Researcher: The target is the cystatin fetuin-A-type domain of antihemorrhagic factor jMSF from Gloydius blomhoffii.

Target sequence: VRGDLECDDREAKEWADQAVRYINEHKLHEYKQALNVIKNIVVVPWNGDLVAVFLKLNLLETECHVLDPTPVEKCTIRPQQNHAVEMDCDAKIMFDVETFKQDVFVKCH

Starting binder: SDELERRLRRYVKLYKEARKSLSEKEQASLKIFRARLAFNKTLRKELAGKSDEEIIAIFKEKAKQQ

Predicted structure:
Amino acid sequence: VRGDLECDDREAKEWADQAVRYINEHKLHEYKQALNVIKNIVVVPWNGDLVAVFLKLNLLETECHVLDPTPVEKCTIRPQQNHAVEMDCDAKIMFDVETFKQDVFVKCH
Amino acid sequence: SDELERRLRRYVKLYKEARKSLSEKEQASLKIFRARLAFNKTLRKELAGKSDEEIIAIFKEKAKQQ
């Protein structure tokens, strides 16, 4: 079963938050990124005990440096005066339903 | 915590038991429902109060709903 999870669903946000946490914890960018829009989410069964979650996310750069311990939720979104602070990312979460461990793969553009 | 870990181990056991009688399509649906349990604390607590047989029946019912 696939495609029945809405982008504005609470469950969709929880999956998206996992991907954003990965991005910030692994310091993929200089400043912490905040979730703006879930552009697409698909949850599909995979081989073995795996479920794959595919996400297309729009993120906004915050004013918090990635090394700042401040939670991203408390960080001010960087003003969009003369340039875009938006970033689109494709993410894949490979979730093991037996162990609840996950691997996250992200590519931002 | 130890309590959360114990509940997760119990649900793994019951998930494996429930899937034995399910079709491949139903097993795929059950996997998605099981993934949902990872983020739904209220549902996990609700299931903790039920017998193993009741939980297995719930898993099978969810698997057949699509």

All structures here are computed rather than measured, so every effect on binding is a prediction.

What does I32Y/A38Y do in the binder's second helix?

Modeller: It ranks about level with the start, which has no reliable binding pose. Y32 lies against target R2 and V43 and hydrogen-bonds to E11, while Y38 meets target F95 and F100. These contacts bring no predicted gain, so neither swap is kept.

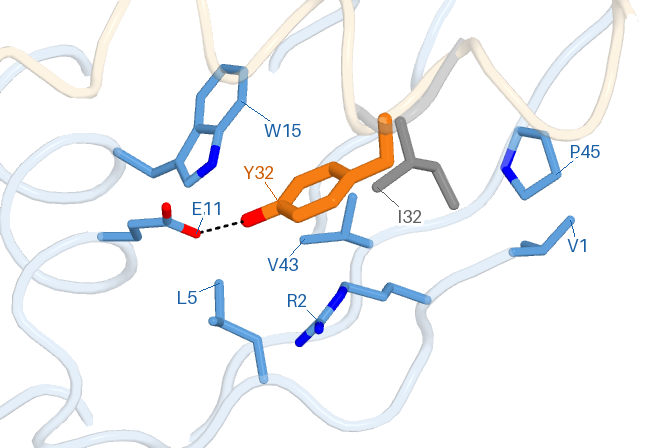
I32Y with target V1, R2, L5, E11, W15, V43 and P45; close-ups show the old side chain in gray, the new one in orange and target residues in blue. Throughout, dashed lines are the polar contacts of just the one model drawn; the text counts only contacts that most of the models share.

Researcher: What about I32V/Q66N?

Modeller: The ranking is again essentially unchanged. Shortening binder residue 32 and the terminal residue 66 leaves the pose uncertain, and the starting design stays.

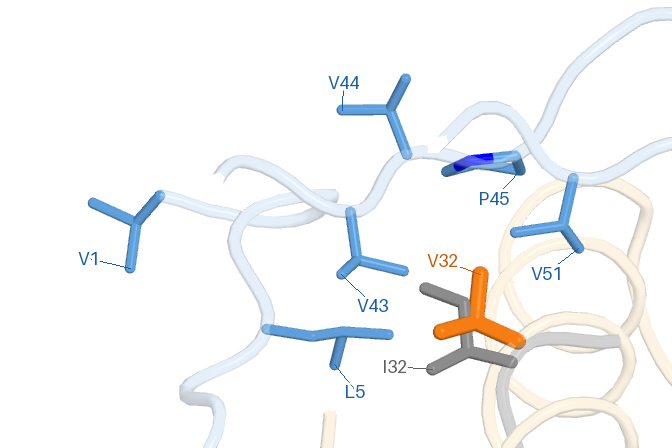
I32V with target V1, L5, V43, V44, P45 and V51.

Researcher: And I32V/R34M, both in helix 2?

Modeller: This variant ranks far higher and becomes the best design so far. A defined pose appears, with V32 against target L5, V43 and V51, and M34 against target V97. Methionine plausibly suits this nonpolar surface better than charged arginine. Since I32V brings no gain alongside Q66N, R34M seems important, though it may need V32.

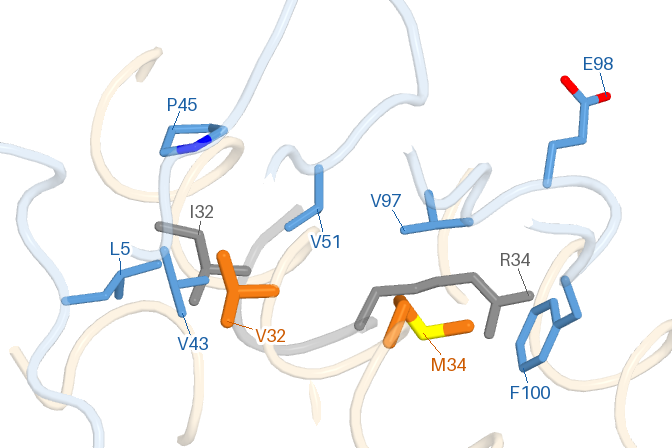
I32V/R34M with target L5, V43, P45, V51, V97, E98 and F100.

Researcher: Building on that, how does L8Y/A28V fare?

Modeller: The calculation has no real preference, so it is not kept. Binder residue 8, in helix 1, still touches target F100, and residue 28, in helix 2, still touches target P45. Binder N40 gains a hydrogen bond to target E11 while V32 loses target V43 and V51, perhaps an even trade.

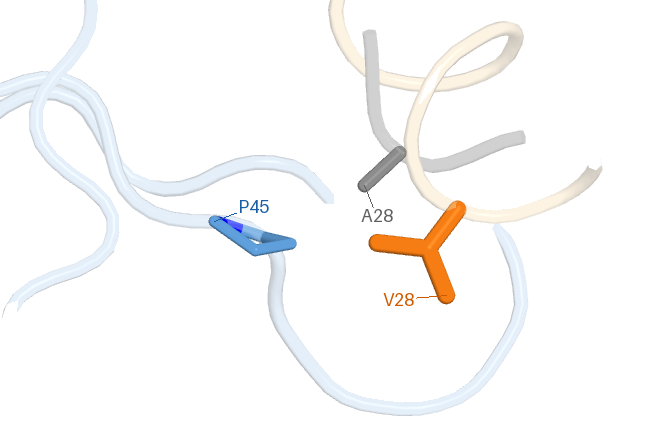
A28V with target P45.

Researcher: What happens with L8V/S21E in helix 1?

Modeller: Little change in affinity is expected, and neither swap stays. V8 reaches target F100 just as leucine and tyrosine do, suggesting a tolerant position. Binder residue 21 makes no lasting contact as either serine or glutamate.

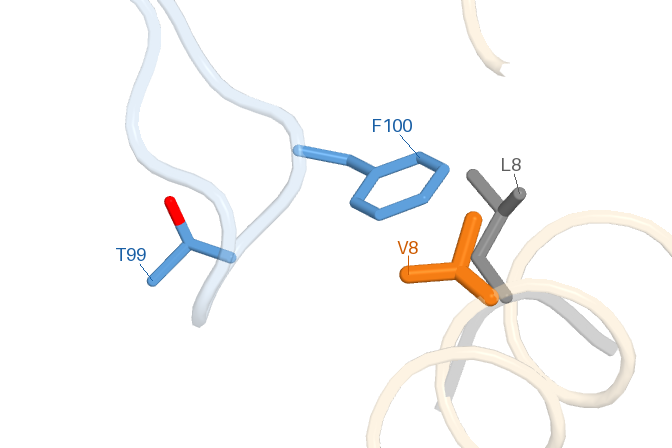
L8V with target T99 and F100.

Researcher: How about A28F/M34F?

Modeller: It is strongly disfavored by the calculation. F28 keeps the contact with target P45, and F34 touches target F100 as well as V97, but binder V32 loses target L5 and V51. The rings may disturb how helix 2 sits, though neither can be blamed alone.

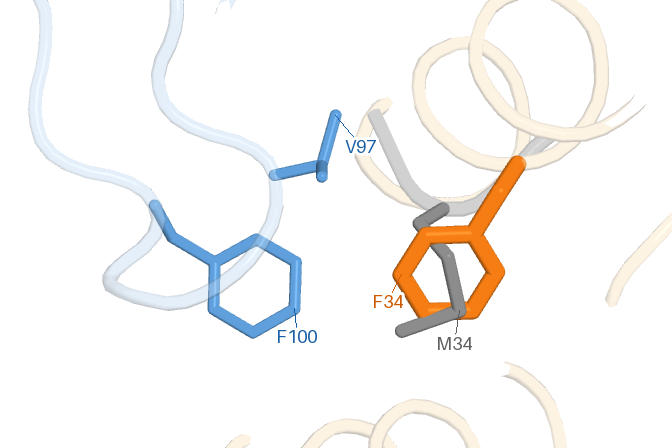
M34F with target V97 and F100.

Researcher: What does A38N/N40Y do?

Modeller: It is expected to reduce affinity. Binder N40, in the loop after helix 2, only grazes target R10, whereas Y40 rests on target R10 and E11 and hydrogen-bonds to D8 and the E11 backbone. However, N38 puts a polar amide where alanine meets target F95 and F100. Shielding that amide from water may cost more than the new contacts return.

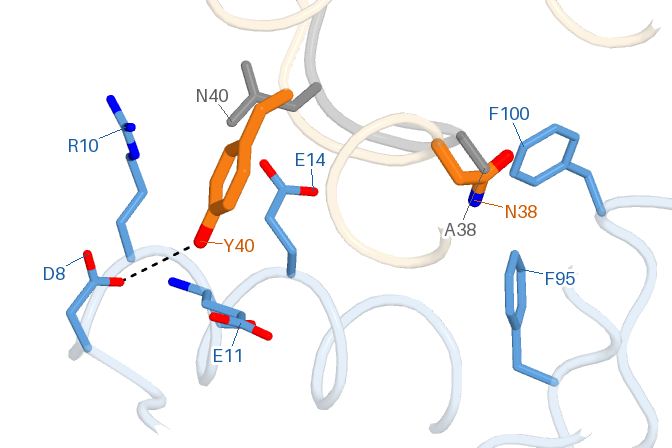
A38N/N40Y with target D8, R10, E11, E14, F95 and F100.

Researcher: And V32W/M34Y?

Modeller: That variant ranks far lower. V32 and M34 sit against aliphatic target side chains, and with these replacements the binder has no dependable pose. The two large rings together may be too bulky for that fit.

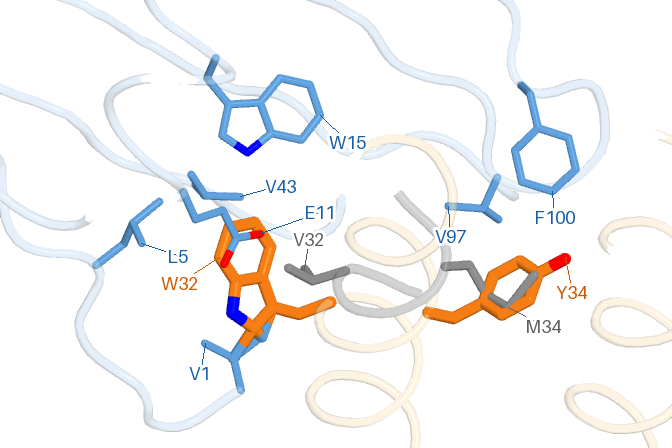
V32W/M34Y with target V1, L5, E11, W15, V43, V97 and F100.

Researcher: What about V32S/M34L at the same positions?

Modeller: This pair is expected to hurt. S32 retains target L5 but gives up V43 and V51, while L34 keeps target V97 and adds F100. Small, polar serine probably covers the nonpolar patch less well than valine, although leucine may contribute to the drop.

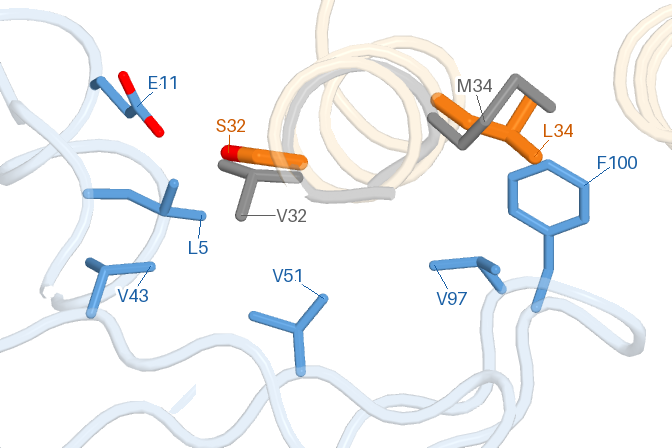
V32S/M34L with target L5, E11, V43, V51, V97 and F100.

Researcher: How does M34L/N40W compare?

Modeller: It ranks lower than the best design so far. L34 still meets target V97, and W40 spreads over target D8, R10, E11 and E14, well beyond asparagine's reach. Meanwhile, binder Y15 loses target V97, and binder V32 loses target L5. A large ring may be a poor partner for that charged patch, but M34L could also be responsible.

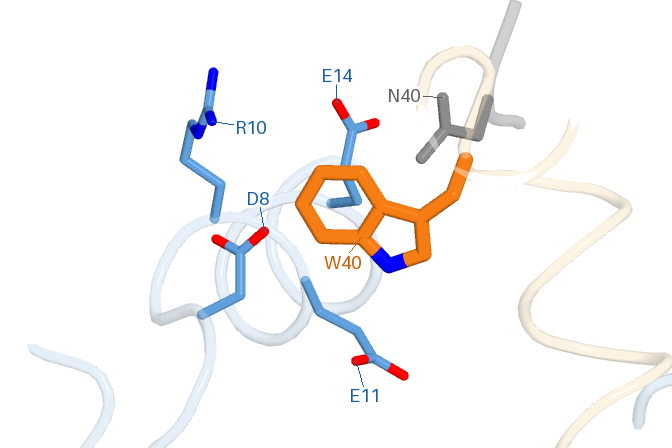
N40W with target D8, R10, E11 and E14.

Researcher: What is the effect of V32D/A35I?

Modeller: It is expected to reduce affinity sharply, and the binder can no longer be placed reliably. Before the swaps, A35 in helix 2 tucks against target W15 and F95. Isoleucine may crowd those rings, while aspartate would bring a charge to the nonpolar patch that binder V32 covers.

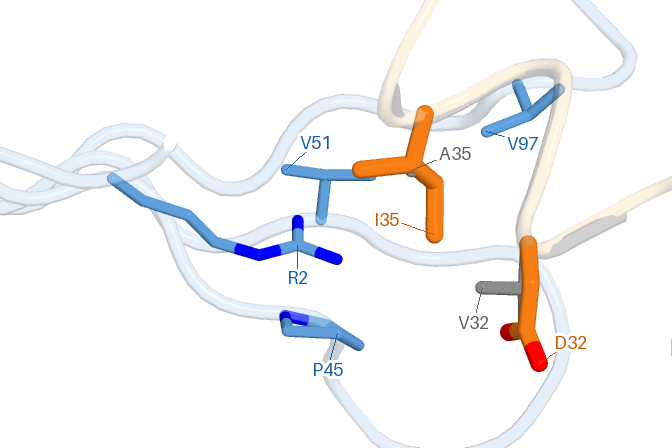
V32D/A35I with target R2, P45, V51 and V97, the old binder overlaid on the new pose.

Researcher: And A28L/T42D?

Modeller: It ranks about the same and is not carried forward. L28 touches target P45 as alanine does. In helix 3, T42 only brushes target R10, and D42 forms no stable contact despite carrying the opposite charge to that arginine.

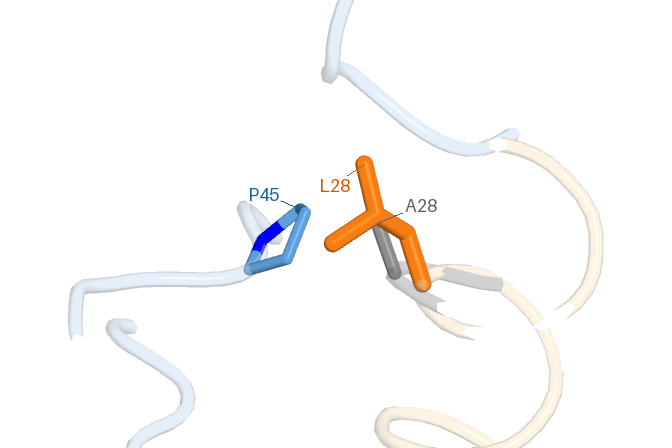
A28L with target P45.

Researcher: What does V12N/F39T change?

Modeller: It is expected neither to help nor to hurt, so the best design so far stands. In helix 1, binder residue 12 keeps target F100 but loses E98. In helix 2, F39 touches target W15, Q18 and F95, while T39 keeps only W15. The phenylalanine ring seems dispensable, though new contacts from binder K25 and R36 may compensate.

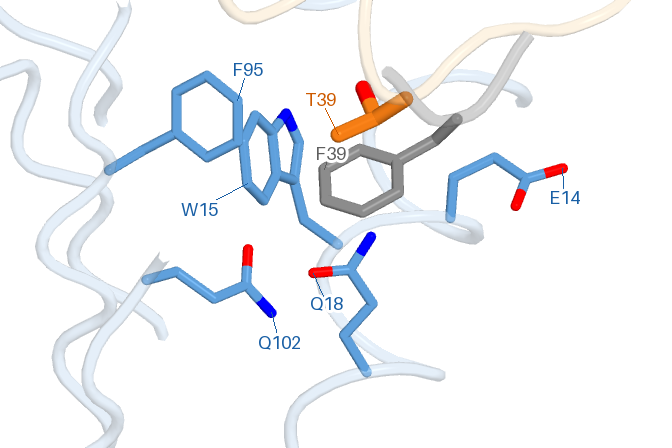
F39T with target E14, W15, Q18, F95 and Q102.

Researcher: How about K25H/A35R in helix 2?

Modeller: The calculation disfavors it. H25 reaches target R2, where lysine has no regular partner. R35 keeps alanine's contacts with target W15 and F95 and hydrogen-bonds to Q102, but it comes close to the positive target R21, and the pose shifts. Crowding could explain the results with both isoleucine and arginine here, with repulsion an added cost for arginine.

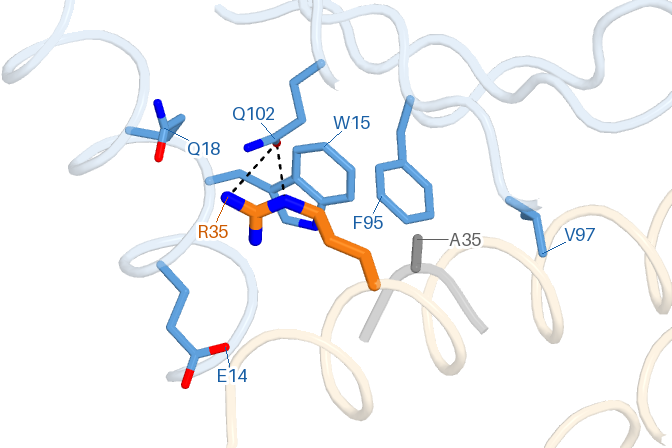
A35R with target E14, W15, Q18, F95, V97 and Q102.

Researcher: What happens with A28D/F39M?

Modeller: It is expected to enhance affinity greatly, and both swaps join the best design so far. D28 stays against target P45, while M39 keeps target W15 and exchanges Q18 and F95 for E14. Binder Y15 gains a hydrogen bond to target D49, but that bond also appears in lower-ranking variants. Flexible methionine may fit the target helix better, yet the contacts do not explain so large a gain or single out either swap.

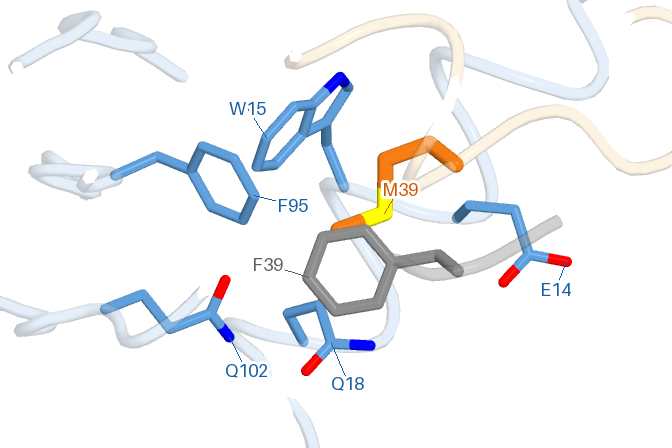
F39M with target E14, W15, Q18, F95 and Q102.

Researcher: From there, what does Y15M/K50M do?

Modeller: It ranks slightly higher and is kept. In helix 1, M15 preserves the contact with target V97 but loses tyrosine's hydrogen bond to target D49. Binder loop residue 50 has no persistent target contact before or after. The contacts leave this small gain unexplained.

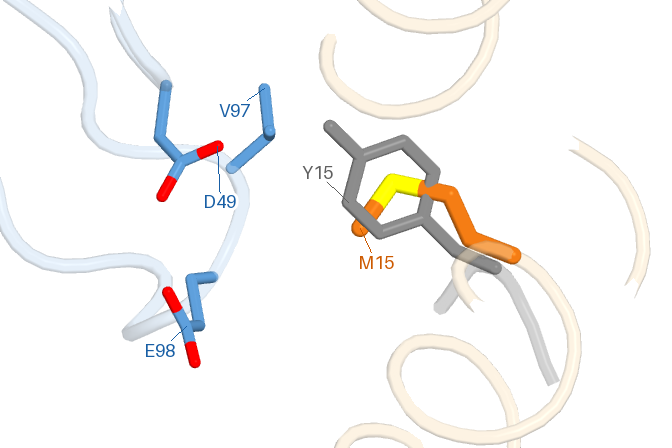
Y15M with target D49, V97 and E98.

Researcher: Which design is best overall?

Modeller: The one carrying Y15M/A28D/I32V/R34M/F39M/K50M, which ranks far higher than the start and has a confidently predicted interface.

Final binder: SDELERRLRRYVKLMKEARKSLSEKEQDSLKVFMARLAMNKTLRKELAGMSDEEIIAIFKEKAKQQ

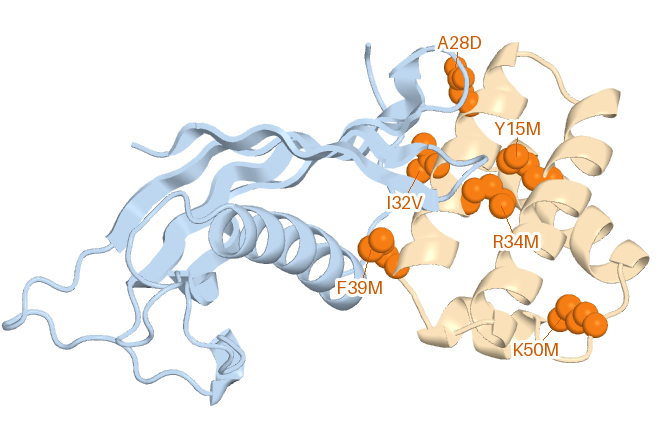
The whole final complex, with the target pale blue, the binder pale orange and side chains that differ from the start as orange spheres.

Researcher: What does this target want from a binder?

Modeller: The predictions favor small or flexible nonpolar side chains along helix 2. In the final design, V32 meets target P45, M34 meets target V97 and F100, and M39 meets target E14 and W15. Small A35 fits against target W15, V51 and F95, and A38 against target F95 and F100. Binder L8, V12 and M15 extend the coverage around target F100 and V97, at positions that appear more tolerant.

Polar contacts surround this core. Binder K16, R19 and R36 form salt bridges with target E98, D49 and E11, respectively. Binder K31 hydrogen-bonds to the target backbone at W46, G48 and L50, while binder N40 and T42 hydrogen-bond to target E11 and R10. Binder position 28 accepts aspartate or aliphatic residues beside target P45.

Because the swaps come in pairs, warnings about single residues are tentative. The predictions lean against serine or aspartate at binder position 32, aromatic rings or leucine in place of M34, larger side chains at 35, and a polar amide at 38. They also disfavor the variants with rings at 40, even though those rings touch more of the target.